# An antibody against an IPT/TIG domain-containing protein

An arginine on one strand of the target, an IPT/TIG domain-containing protein from a Gemmatimonadota bacterium, meets side chains from both antibody chains. All structures and binding effects described here come from computation, not experiment.

Target sequence: MPGSYALKSFCSGTKPDRAGTSGNNITITGTNAIGNFSASVTSQGITTNYSGTYSTTPPDGITVHLTSPLPTDLVGTYRLRNDSLAVSGTVAGQRLSLVGTRVP

Starting antibody Fv: VH: QVQLVQSGAELKKPGASVKLSCKASGYTFTSYFISWVKQATGQGLEWIGEIYPGNGNTYYNEKFKGRATLTADKSTSTAYMELRSLRSEDSAVYFCARDDSGPRFDIWGTGTTVTVSS VL: DIQMTQSPSSLSASVGDRVTITCKASDHIYEFLAWYQQKPGQAPRLLISGATNLQTGVPSRFSGSGTGKDYTLTISSLQPEDFATYYCQQYLGQPYTFGGGTKVEIK

The predicted pose of the binder on its target:
């Protein structure tokens, strides 16, 4: 799971949107089981910087503990492949999904 | 034991409404989405919409928006789907299903058969 | 909406046969794919999630594979209780959509 990822899609809110923001990045440090992340997401000209921790539960469970900009938890599932990470889950009754591809 | 128990079969005339129930037990009702799925005879499965009982948020397939209404009663751990202005093509089995956080339908209700005939 | 095209629509097989069912998504779904089994008069039963992850209590003769748009369910040695209809479903984005189903019948 560790590495840098270019964000290919990001969906937030009541209706999933596969055409989410591109050109943004996520940096992950740690192991496949536990670690830290930071992300920069720009949407409609506004950049938001996210940071926090994550932990995984076999076979595909993930909990993301966002600490900035506001403390909250995402609970969901992930798919990790050689060159991609995908996450889908729920934050406070809101659907959220993202897909990132590794940057060399 | 995690269960979703649905109300019994309904026979309706065109133009009527029906309100189906889905009673949850064995888990924290307010922490999981409940989805509704239609299966008409000889047809596949079609997602109608979902509700998050914890805050009442609903999401609908556009095909059903305006005719289907999803509600939940936290005090009885029961989800409801009301379908209005019934037509013969609404004859189907309607399932409720629990959506885990990832979102997969891991627990399904028993299904309710709705028959619309004149 | 992401359309799921499932094939074949039906097949006839004997106990012990290897059965393969395919599912094609109209867009990349990043392995957010589930397989369900449904017997007549019953609710669907989740078999596989994440394209490959076997649900607890599902026999090991069931397996899933695929990536991108193309996914496969395999039953390695068909048993009498496996005669049913099988559906794929994408759960990347709403509306969640199902394949048209594959009916597996006794030959």
């Amino acid at each position: 799971m560790p590495g840098s990822y270019a964000l290919k899609s990001f969906c937030s809110g009541t209706k999933p949107d596969r055409a989410g923001t591109s050109g943004n990045n996520i940096t992950i440090t740690g192991t496949n089981a536990i670690g830290n992340f930071s992300a920069s997401v720009t949407s409609q000209g506004i950049t938001t910087n996210y940071s926090g921790t994550y932990s995984t539960t076999p076979p595909d469970g993930i909990t993301v503990h966002l600490t900035s900009p506001l403390p909250t938890d995402l609970v969901g599932t992930y798919r990790l492949r050689n060159d991609s990470l995908a996450v889908s889950g729920t934050v406070a009754g809101q659907r959220l999904s993202l897909v990132g591809t590794r940057v060399p | 034991q995690v269960q979703l128990v649905q109300s019994g079969a309904e026979l309706k005339k065109p133009g009527a409404s029906v309100k189906l129930s889905c009673k949850a037990s064995g888990y924290t009702f307010t922490s999981y989405f409940i989805s509704w799925v239609k299966q008409a005879t000889g047809q596949g499965l079609e997602w109608i919409g979902e509700i998050y009982p914890g805050n009442g948020n609903t999401y609908y397939n556009e095909k059903f928006k305006g005719r289907a209404t999803l509600t939940a009663d936290k005090s009885t751990s029961t989800a409801y789907m009301e379908l209005r202005s019934l037509r013969s093509e609404d004859s189907a089995v309607y399932f409720c299903a629990r959506d885990d956080s990832g979102p997969r339908f891991d627990i399904w209700g028993t299904g309710t058969t709705v028959t619309v005939s004149s | 909406d992401i359309q799921m095209t499932q094939s074949p629509s039906s097949l006839s097989a004997s106990v012990g046969d290897r059965v393969t069912i395919t599912c094609k998504a109209s867009d990349h779904i990043y392995e957010f794919l589930a397989w369900y089994q449904q017997k007549p008069g019953q609710a669907p039963r989740l078999l596989i999630s994440g394209a490959t992850n076997l649900q607890t209590g599902v026999p090991s003769r069931f397996s899933g594979s695929g990536t991108g748009k193309d996914y496969t369910l395999t039953i390695s040695s068909l048993q009498p209780e496996d005669f049913a209809t099988y559906y794929c479903q994408q759960y990347l984005g709403q509306p969640y959509t199902f394949g048209g189903g594959t009916k597996v019948e006794i030959k």

Numbering is sequential along each chain. Initially, this arginine, target Arg95, forms salt bridges with heavy Glu50 and Asp99 and a hydrogen bond with light Tyr96. Heavy Phe33 and Pro103 lie against it.

## 1. Heavy Gly102Arg/Pro103Ser, light Glu31Phe

In CDR-H3, the Gly102 backbone hydrogen-bonds to target Thr77 and Pro103 touches target Arg95. Glu31, in CDR-L1, pairs with target Arg79 and Arg81. Predicted binding is reduced, and no reliable pose emerges. Removing the acid or reshaping the heavy loop could be responsible.

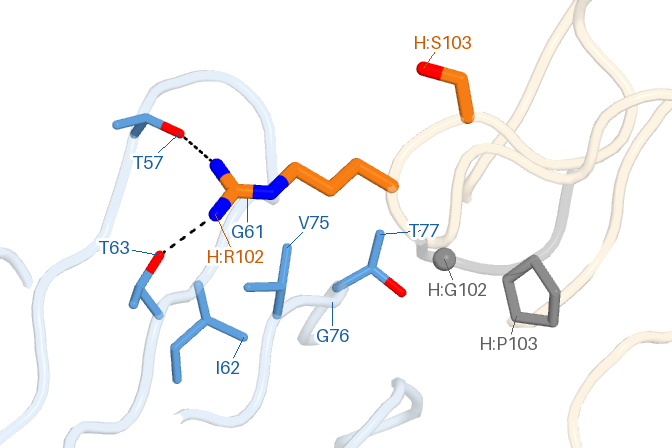
Heavy Gly102Arg/Pro103Ser near target Val75, Gly76 and Thr77, with old side chains gray, new ones orange and target residues blue. The close-ups each come from a single predicted structure, whose polar contacts are dashed; the text goes by what most predictions agree on, which may be fewer bonds.

## 2. Heavy Asp99Asn

Asp99, in CDR-H3, is one of two acids paired with target Arg95. Its neutral counterpart is predicted to bind much more tightly and becomes the running best. Asn99 hardly reaches the arginine, but heavy Tyr59 and the heavy Asp100 backbone gain hydrogen bonds to that residue. A second acid may cost more to strip of water than its salt bridge repays.

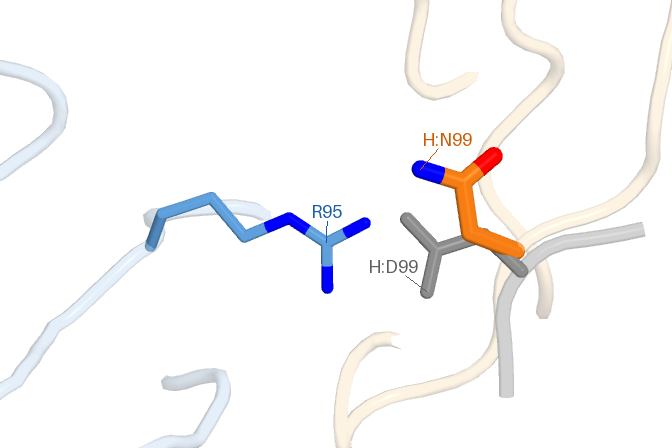
Heavy Asp99Asn beside target Arg95.

## 3. Heavy Tyr59Arg, light Asn53Glu

Tyr59, in CDR-H2, contacts target Gly13, Gln94 and Arg95. Asn53, in CDR-L2, touches target Pro59 and hydrogen-bonds to Asp60. The pair is expected to reduce affinity sharply, and the pose is uncertain. Repulsion is plausible, since each new charge would approach a like charge on the target.

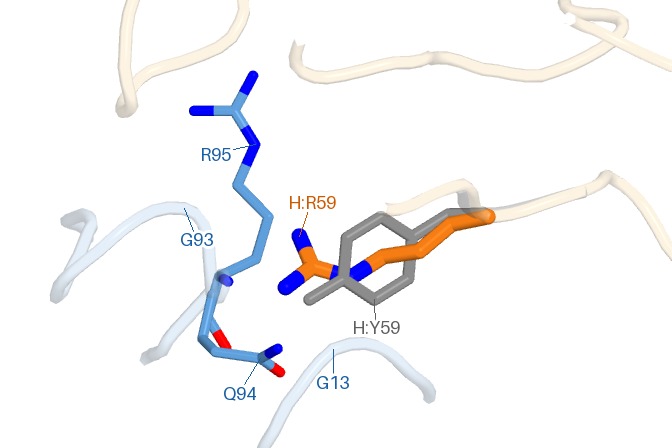
Heavy Tyr59Arg laid onto the earlier pose, near target Gly13, Gln94 and Arg95.

## 4. Light Tyr96Trp

Tyr96, in CDR-L3, hydrogen-bonds to target Arg95. This variant is predicted to bind more weakly. Tryptophan rests against the arginine without that bond, and heavy Gly102 loses its backbone bond to target Ser88. The tyrosine hydroxyl seems more useful here than a larger ring.

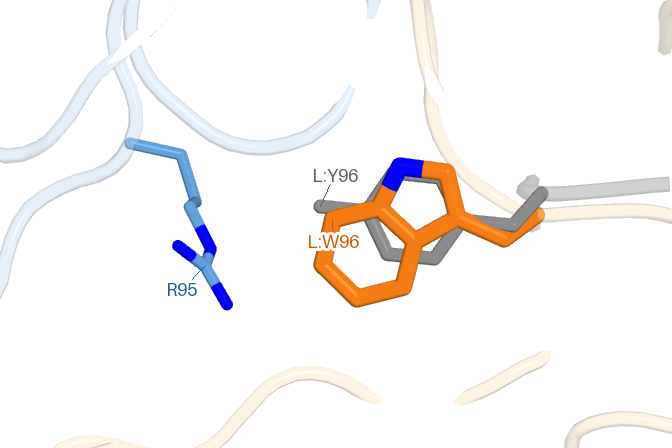
Light Tyr96Trp beside target Arg95.

## 5. Heavy Asn55Gly/Ser101Tyr

Asn55, in CDR-H2, hydrogen-bonds to the backbone of target Ala92, while Ser101, in CDR-H3, touches target Val75. Predicted binding is reduced. Glycine makes no lasting contact, tyrosine still meets Val75, and heavy Gly102 loses its bonds to target Thr77 and Ser88. These losses probably outweigh the contacts gained around target Thr90 and Gly93.

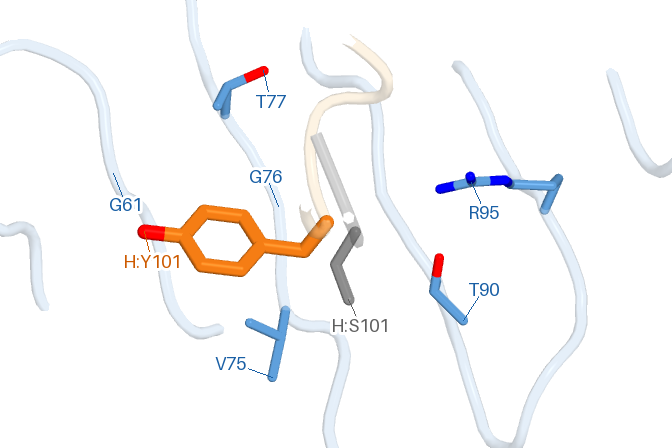
Heavy Ser101Tyr near target Val75, Thr77 and Thr90.

## 6. Heavy Tyr52Thr, light Tyr30Val/Glu31Asp

Tyr52, in CDR-H2, covers target Gly93. In CDR-L1, Tyr30 contacts target Lys8, Ala86 and Val99, and Glu31 pairs with target Arg79 and Arg81. The variant is predicted to bind far more weakly, with no dependable pose. Losing two aromatic surfaces may explain this, although no replacement is tested separately.

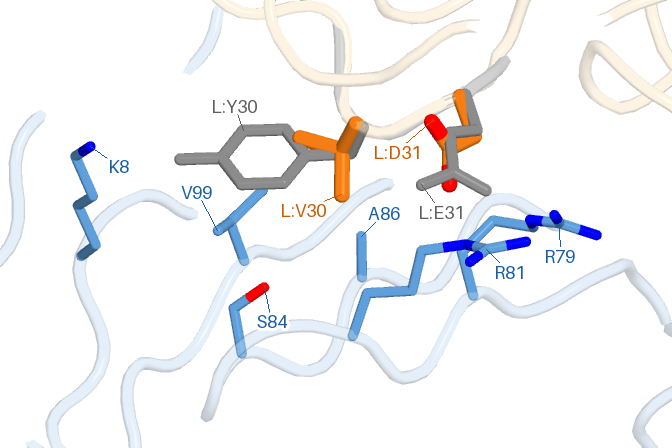
Light Tyr30Val/Glu31Asp laid onto the earlier pose, near target Lys8, Arg79, Arg81 and Val99.

## 7. Heavy Asp100Thr

Asp100, in CDR-H3, bonds to target Arg95 through its backbone. Predicted binding is essentially unchanged, so aspartate stays. Threonine keeps that bond, while heavy Ser101 gains backbone bonds and heavy Gly102 loses one. The side chain probably matters little because the main chain makes the contact.

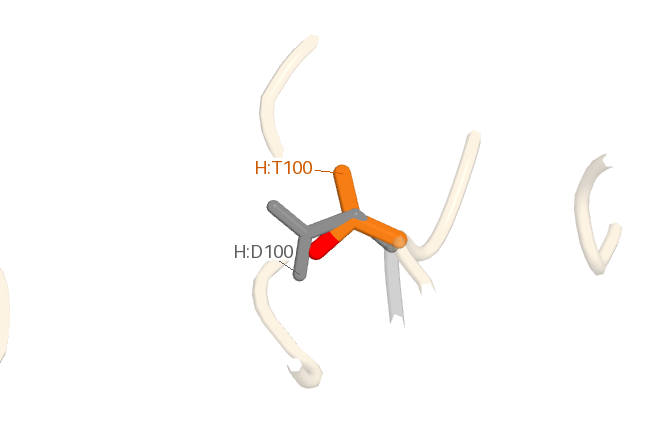
Heavy Asp100Thr, with no target residue close enough to be drawn.

## 8. Heavy Phe33Leu/Gly102Arg

Phe33, in CDR-H1, lies against target Gly93 and Arg95, and the Gly102 backbone bonds to target Thr77 and Ser88. These replacements are expected to reduce affinity greatly. Leucine only grazes the target, arginine touches Thr77 without either bond, and heavy Glu50 loses its salt bridge to Arg95. Both the ring and the glycine may be needed for a close fit.

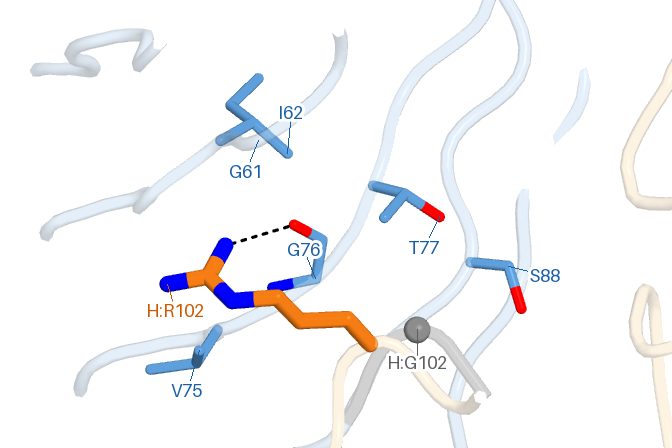
Heavy Gly102Arg near target Gly76, Thr77 and Ser88.

## 9. Heavy Tyr52Trp

Tyr52 rests on target Gly93. With tryptophan, predicted binding is about the same, and the running best keeps tyrosine. The larger ring also reaches target Thr90, while heavy Gly102 loses its bond to target Ser88. Either flat ring appears able to cover the backbone that a glycine leaves exposed.

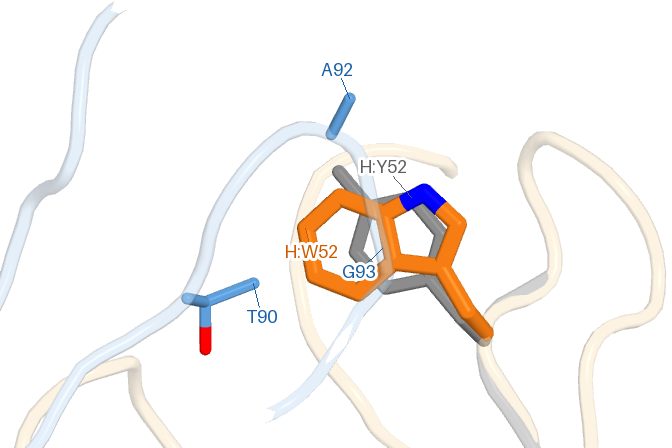
Heavy Tyr52Trp near target Thr90, Ala92 and Gly93.

## 10. Heavy Tyr59Asn, light Glu31Asp

Tyr59 touches target Gly13 and hydrogen-bonds to Gln94 and the Arg95 backbone. Glu31 bridges target Arg79 and Arg81. Predicted binding is improved, and both replacements are carried forward. Asp31 keeps both salt bridges and adds close contact with Arg81. Asn59 makes little contact, but heavy Trp47, in the framework, now reaches target Thr14, and heavy Glu50 packs against Arg95. Shorter side chains may allow a closer approach.

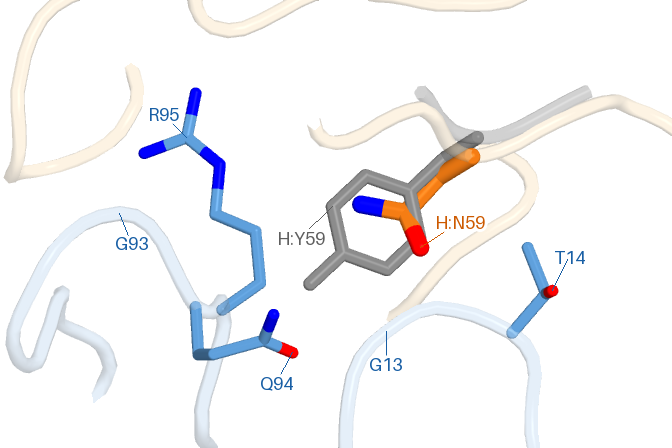
Heavy Tyr59Asn near target Gly13, Thr14 and Arg95.

## 11. Heavy Tyr52Gly/Asn55Ser/Ser101Glu

These heavy residues contact target Gly93, Ala92 and Val75, respectively. A large drop in predicted binding follows. Glycine loses contact and serine merely brushes Gly93, although glutamate reaches target Val75 and Thr90. Heavy Phe33 also leaves Gly93, and light Tyr96 loses its bond to target Arg95. Uncovering the target's Ala92–Gly93 loop is a likely cause.

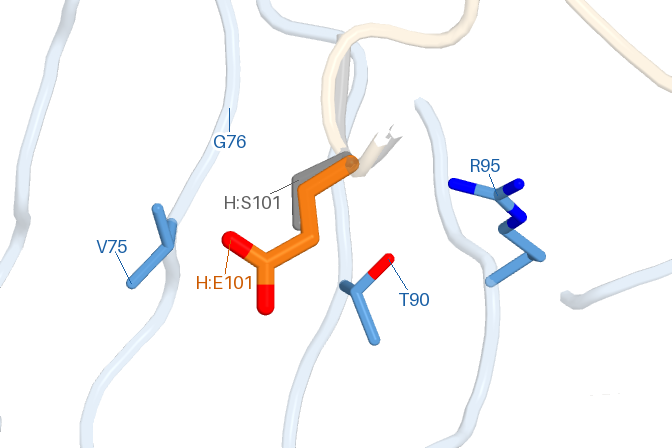
Heavy Ser101Glu near target Val75, Thr90 and Arg95.

## 12. Heavy Pro103Val, light Asp31Glu

Pro103 lies against target Arg95, and Asp31 pairs with target Arg79 and Arg81. The variant is predicted to bind much more weakly. Valine still touches Arg95 and glutamate keeps both salt bridges, but heavy Asp100 and Gly102 lose backbone bonds to the target. Proline may hold CDR-H3 in shape, though the longer acid could also contribute to the loss.

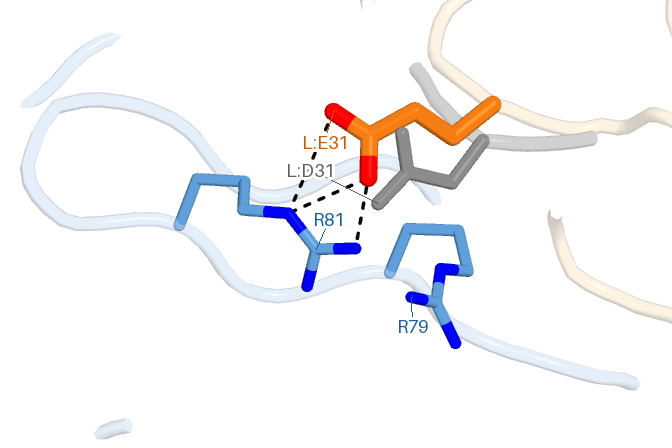
Light Asp31Glu beside target Arg79 and Arg81.

## 13. Heavy Phe33Tyr, light Thr52Glu/Pro95Asp

Phe33 contacts target Thr90, Gly93 and Arg95. Thr52, in CDR-L2, and Pro95, in CDR-L3, only skim target Arg79 and Thr14, respectively. Predicted binding is strongly reduced. Yet tyrosine adds a bond to the Gly93 backbone and glutamate pairs with target Arg79 and Arg81, while aspartate stays peripheral. Some contacts vanish elsewhere, including the heavy Asp100 bond to Arg95, but the contacts do not clearly explain so large a decline.

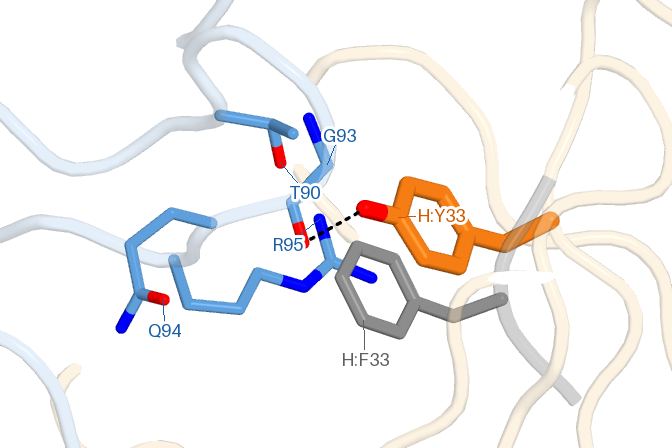
Heavy Phe33Tyr near target Thr90, Gly93 and Arg95.

## 14. Heavy Phe33Val/Asn59Glu, light Thr52Asp

Phe33 spans target Thr90, Gly93 and Arg95, whereas Asn59 has slight contact with target Gly13, Thr14 and Arg95, and Thr52 with target Arg79. This combination is expected to reduce affinity. Glutamate bonds to Thr14 and aspartate pairs with Arg79, but valine reaches only Gly93, and heavy Glu50 loses its salt bridge. The peripheral gains apparently cannot offset a looser hold on Arg95.

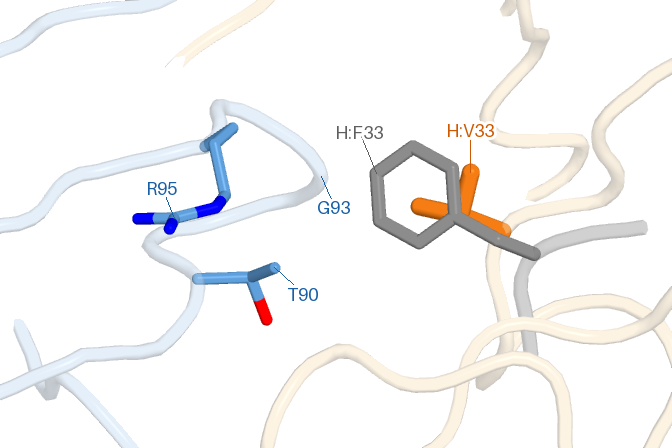
Heavy Phe33Val near target Thr90, Gly93 and Arg95.

## 15. Heavy Ser101Asn, light Tyr30Met/Asn53Ile

Ser101 touches target Val75. Tyr30 bonds to target Lys8 and lies on Ser84, Ala86 and Val99, while Asn53 meets target Pro59 and Asp60. The variant is predicted to bind more tightly and becomes the running best. Asn101 adds a hydrogen bond to target Thr90. Methionine gives up Lys8 but extends to target Arg79 and Leu85, and isoleucine contacts Pro59 and Asp60 without a hydrogen bond. Better packing may compensate for the lost bonds, though the three contributions cannot be separated.

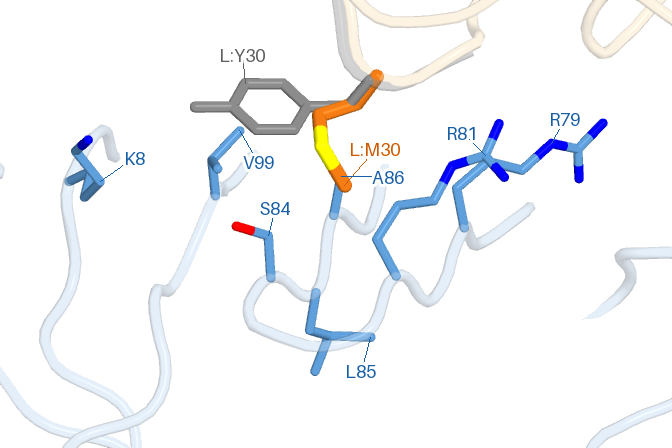
Light Tyr30Met near target Arg79, Ser84, Leu85, Ala86 and Val99.

## 16. Heavy Tyr52Thr/Pro103Ile

Tyr52 covers target Gly93, and Pro103 touches target Arg95. Predicted binding is greatly reduced, and no pose can be trusted. Losing the aromatic ring, the proline's backbone constraint, or both may be responsible.

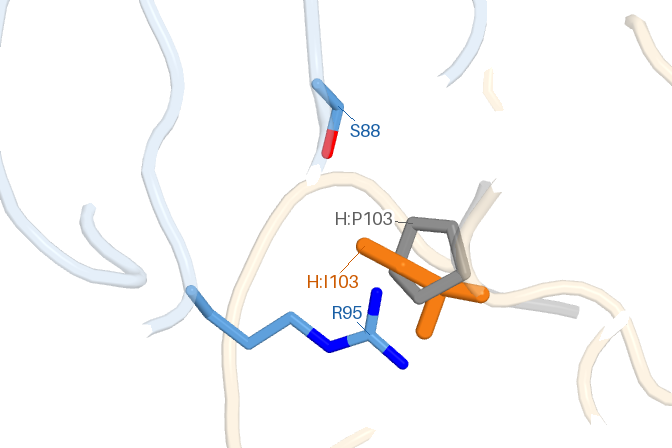
Heavy Pro103Ile near target Ser88 and Arg95.

## What the predictions favor

The best design overall is variant 15, which carries heavy Tyr59Asn/Asp99Asn/Ser101Asn and light Tyr30Met/Glu31Asp/Asn53Ile. It is predicted to bind much more tightly than the start, with a confidently modelled interface.

Final sequence: VH: QVQLVQSGAELKKPGASVKLSCKASGYTFTSYFISWVKQATGQGLEWIGEIYPGNGNTNYNEKFKGRATLTADKSTSTAYMELRSLRSEDSAVYFCARNDNGPRFDIWGTGTTVTVSS VL: DIQMTQSPSSLSASVGDRVTITCKASDHIMDFLAWYQQKPGQAPRLLISGATILQTGVPSRFSGSGTGKDYTLTISSLQPEDFATYYCQQYLGQPYTFGGGTKVEIK

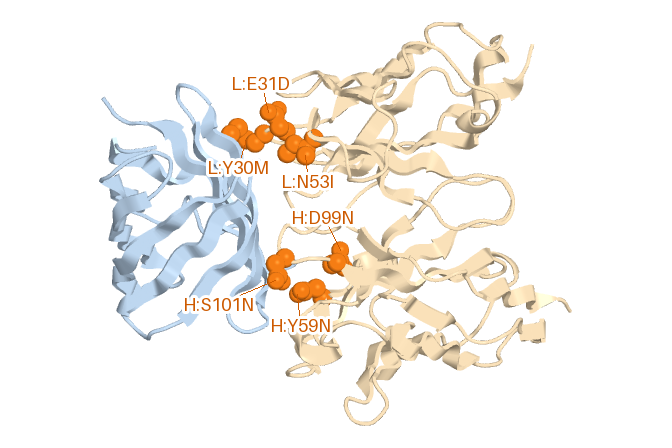
The final complex, with the target pale blue, the binder pale orange and side chains that differ from the start as orange spheres.

Around target Arg95, the predictions favor one acid at heavy 50, neutral asparagine at heavy 99 and tyrosine at light 96. The last two preferences rest on single replacements. Phenylalanine at heavy 33 and an aromatic ring at heavy 52 cover target Gly93, while heavy Asn55 and Asn57 bond to that loop's backbone. Heavy Gly102 and Pro103 appear to support the backbone bonds of CDR-H3, and heavy Arg104 pairs with target Asp60.

On the light side, the favored design places a short acid at position 31 against target Arg79 and Arg81, with Met30 and Phe32 across the strands and Ile53 on target Pro59. Asparagine appears to suit heavy 59 and 101. These newer residues are supported only in combination.

The predictions argue against shrinking heavy 33 or 52, replacing heavy Gly102 or Pro103, and bringing like charges together, though this evidence also comes from combined replacements. Extra salt bridges are no dependable route to higher predicted affinity, especially when the fit around target Arg95 is disturbed.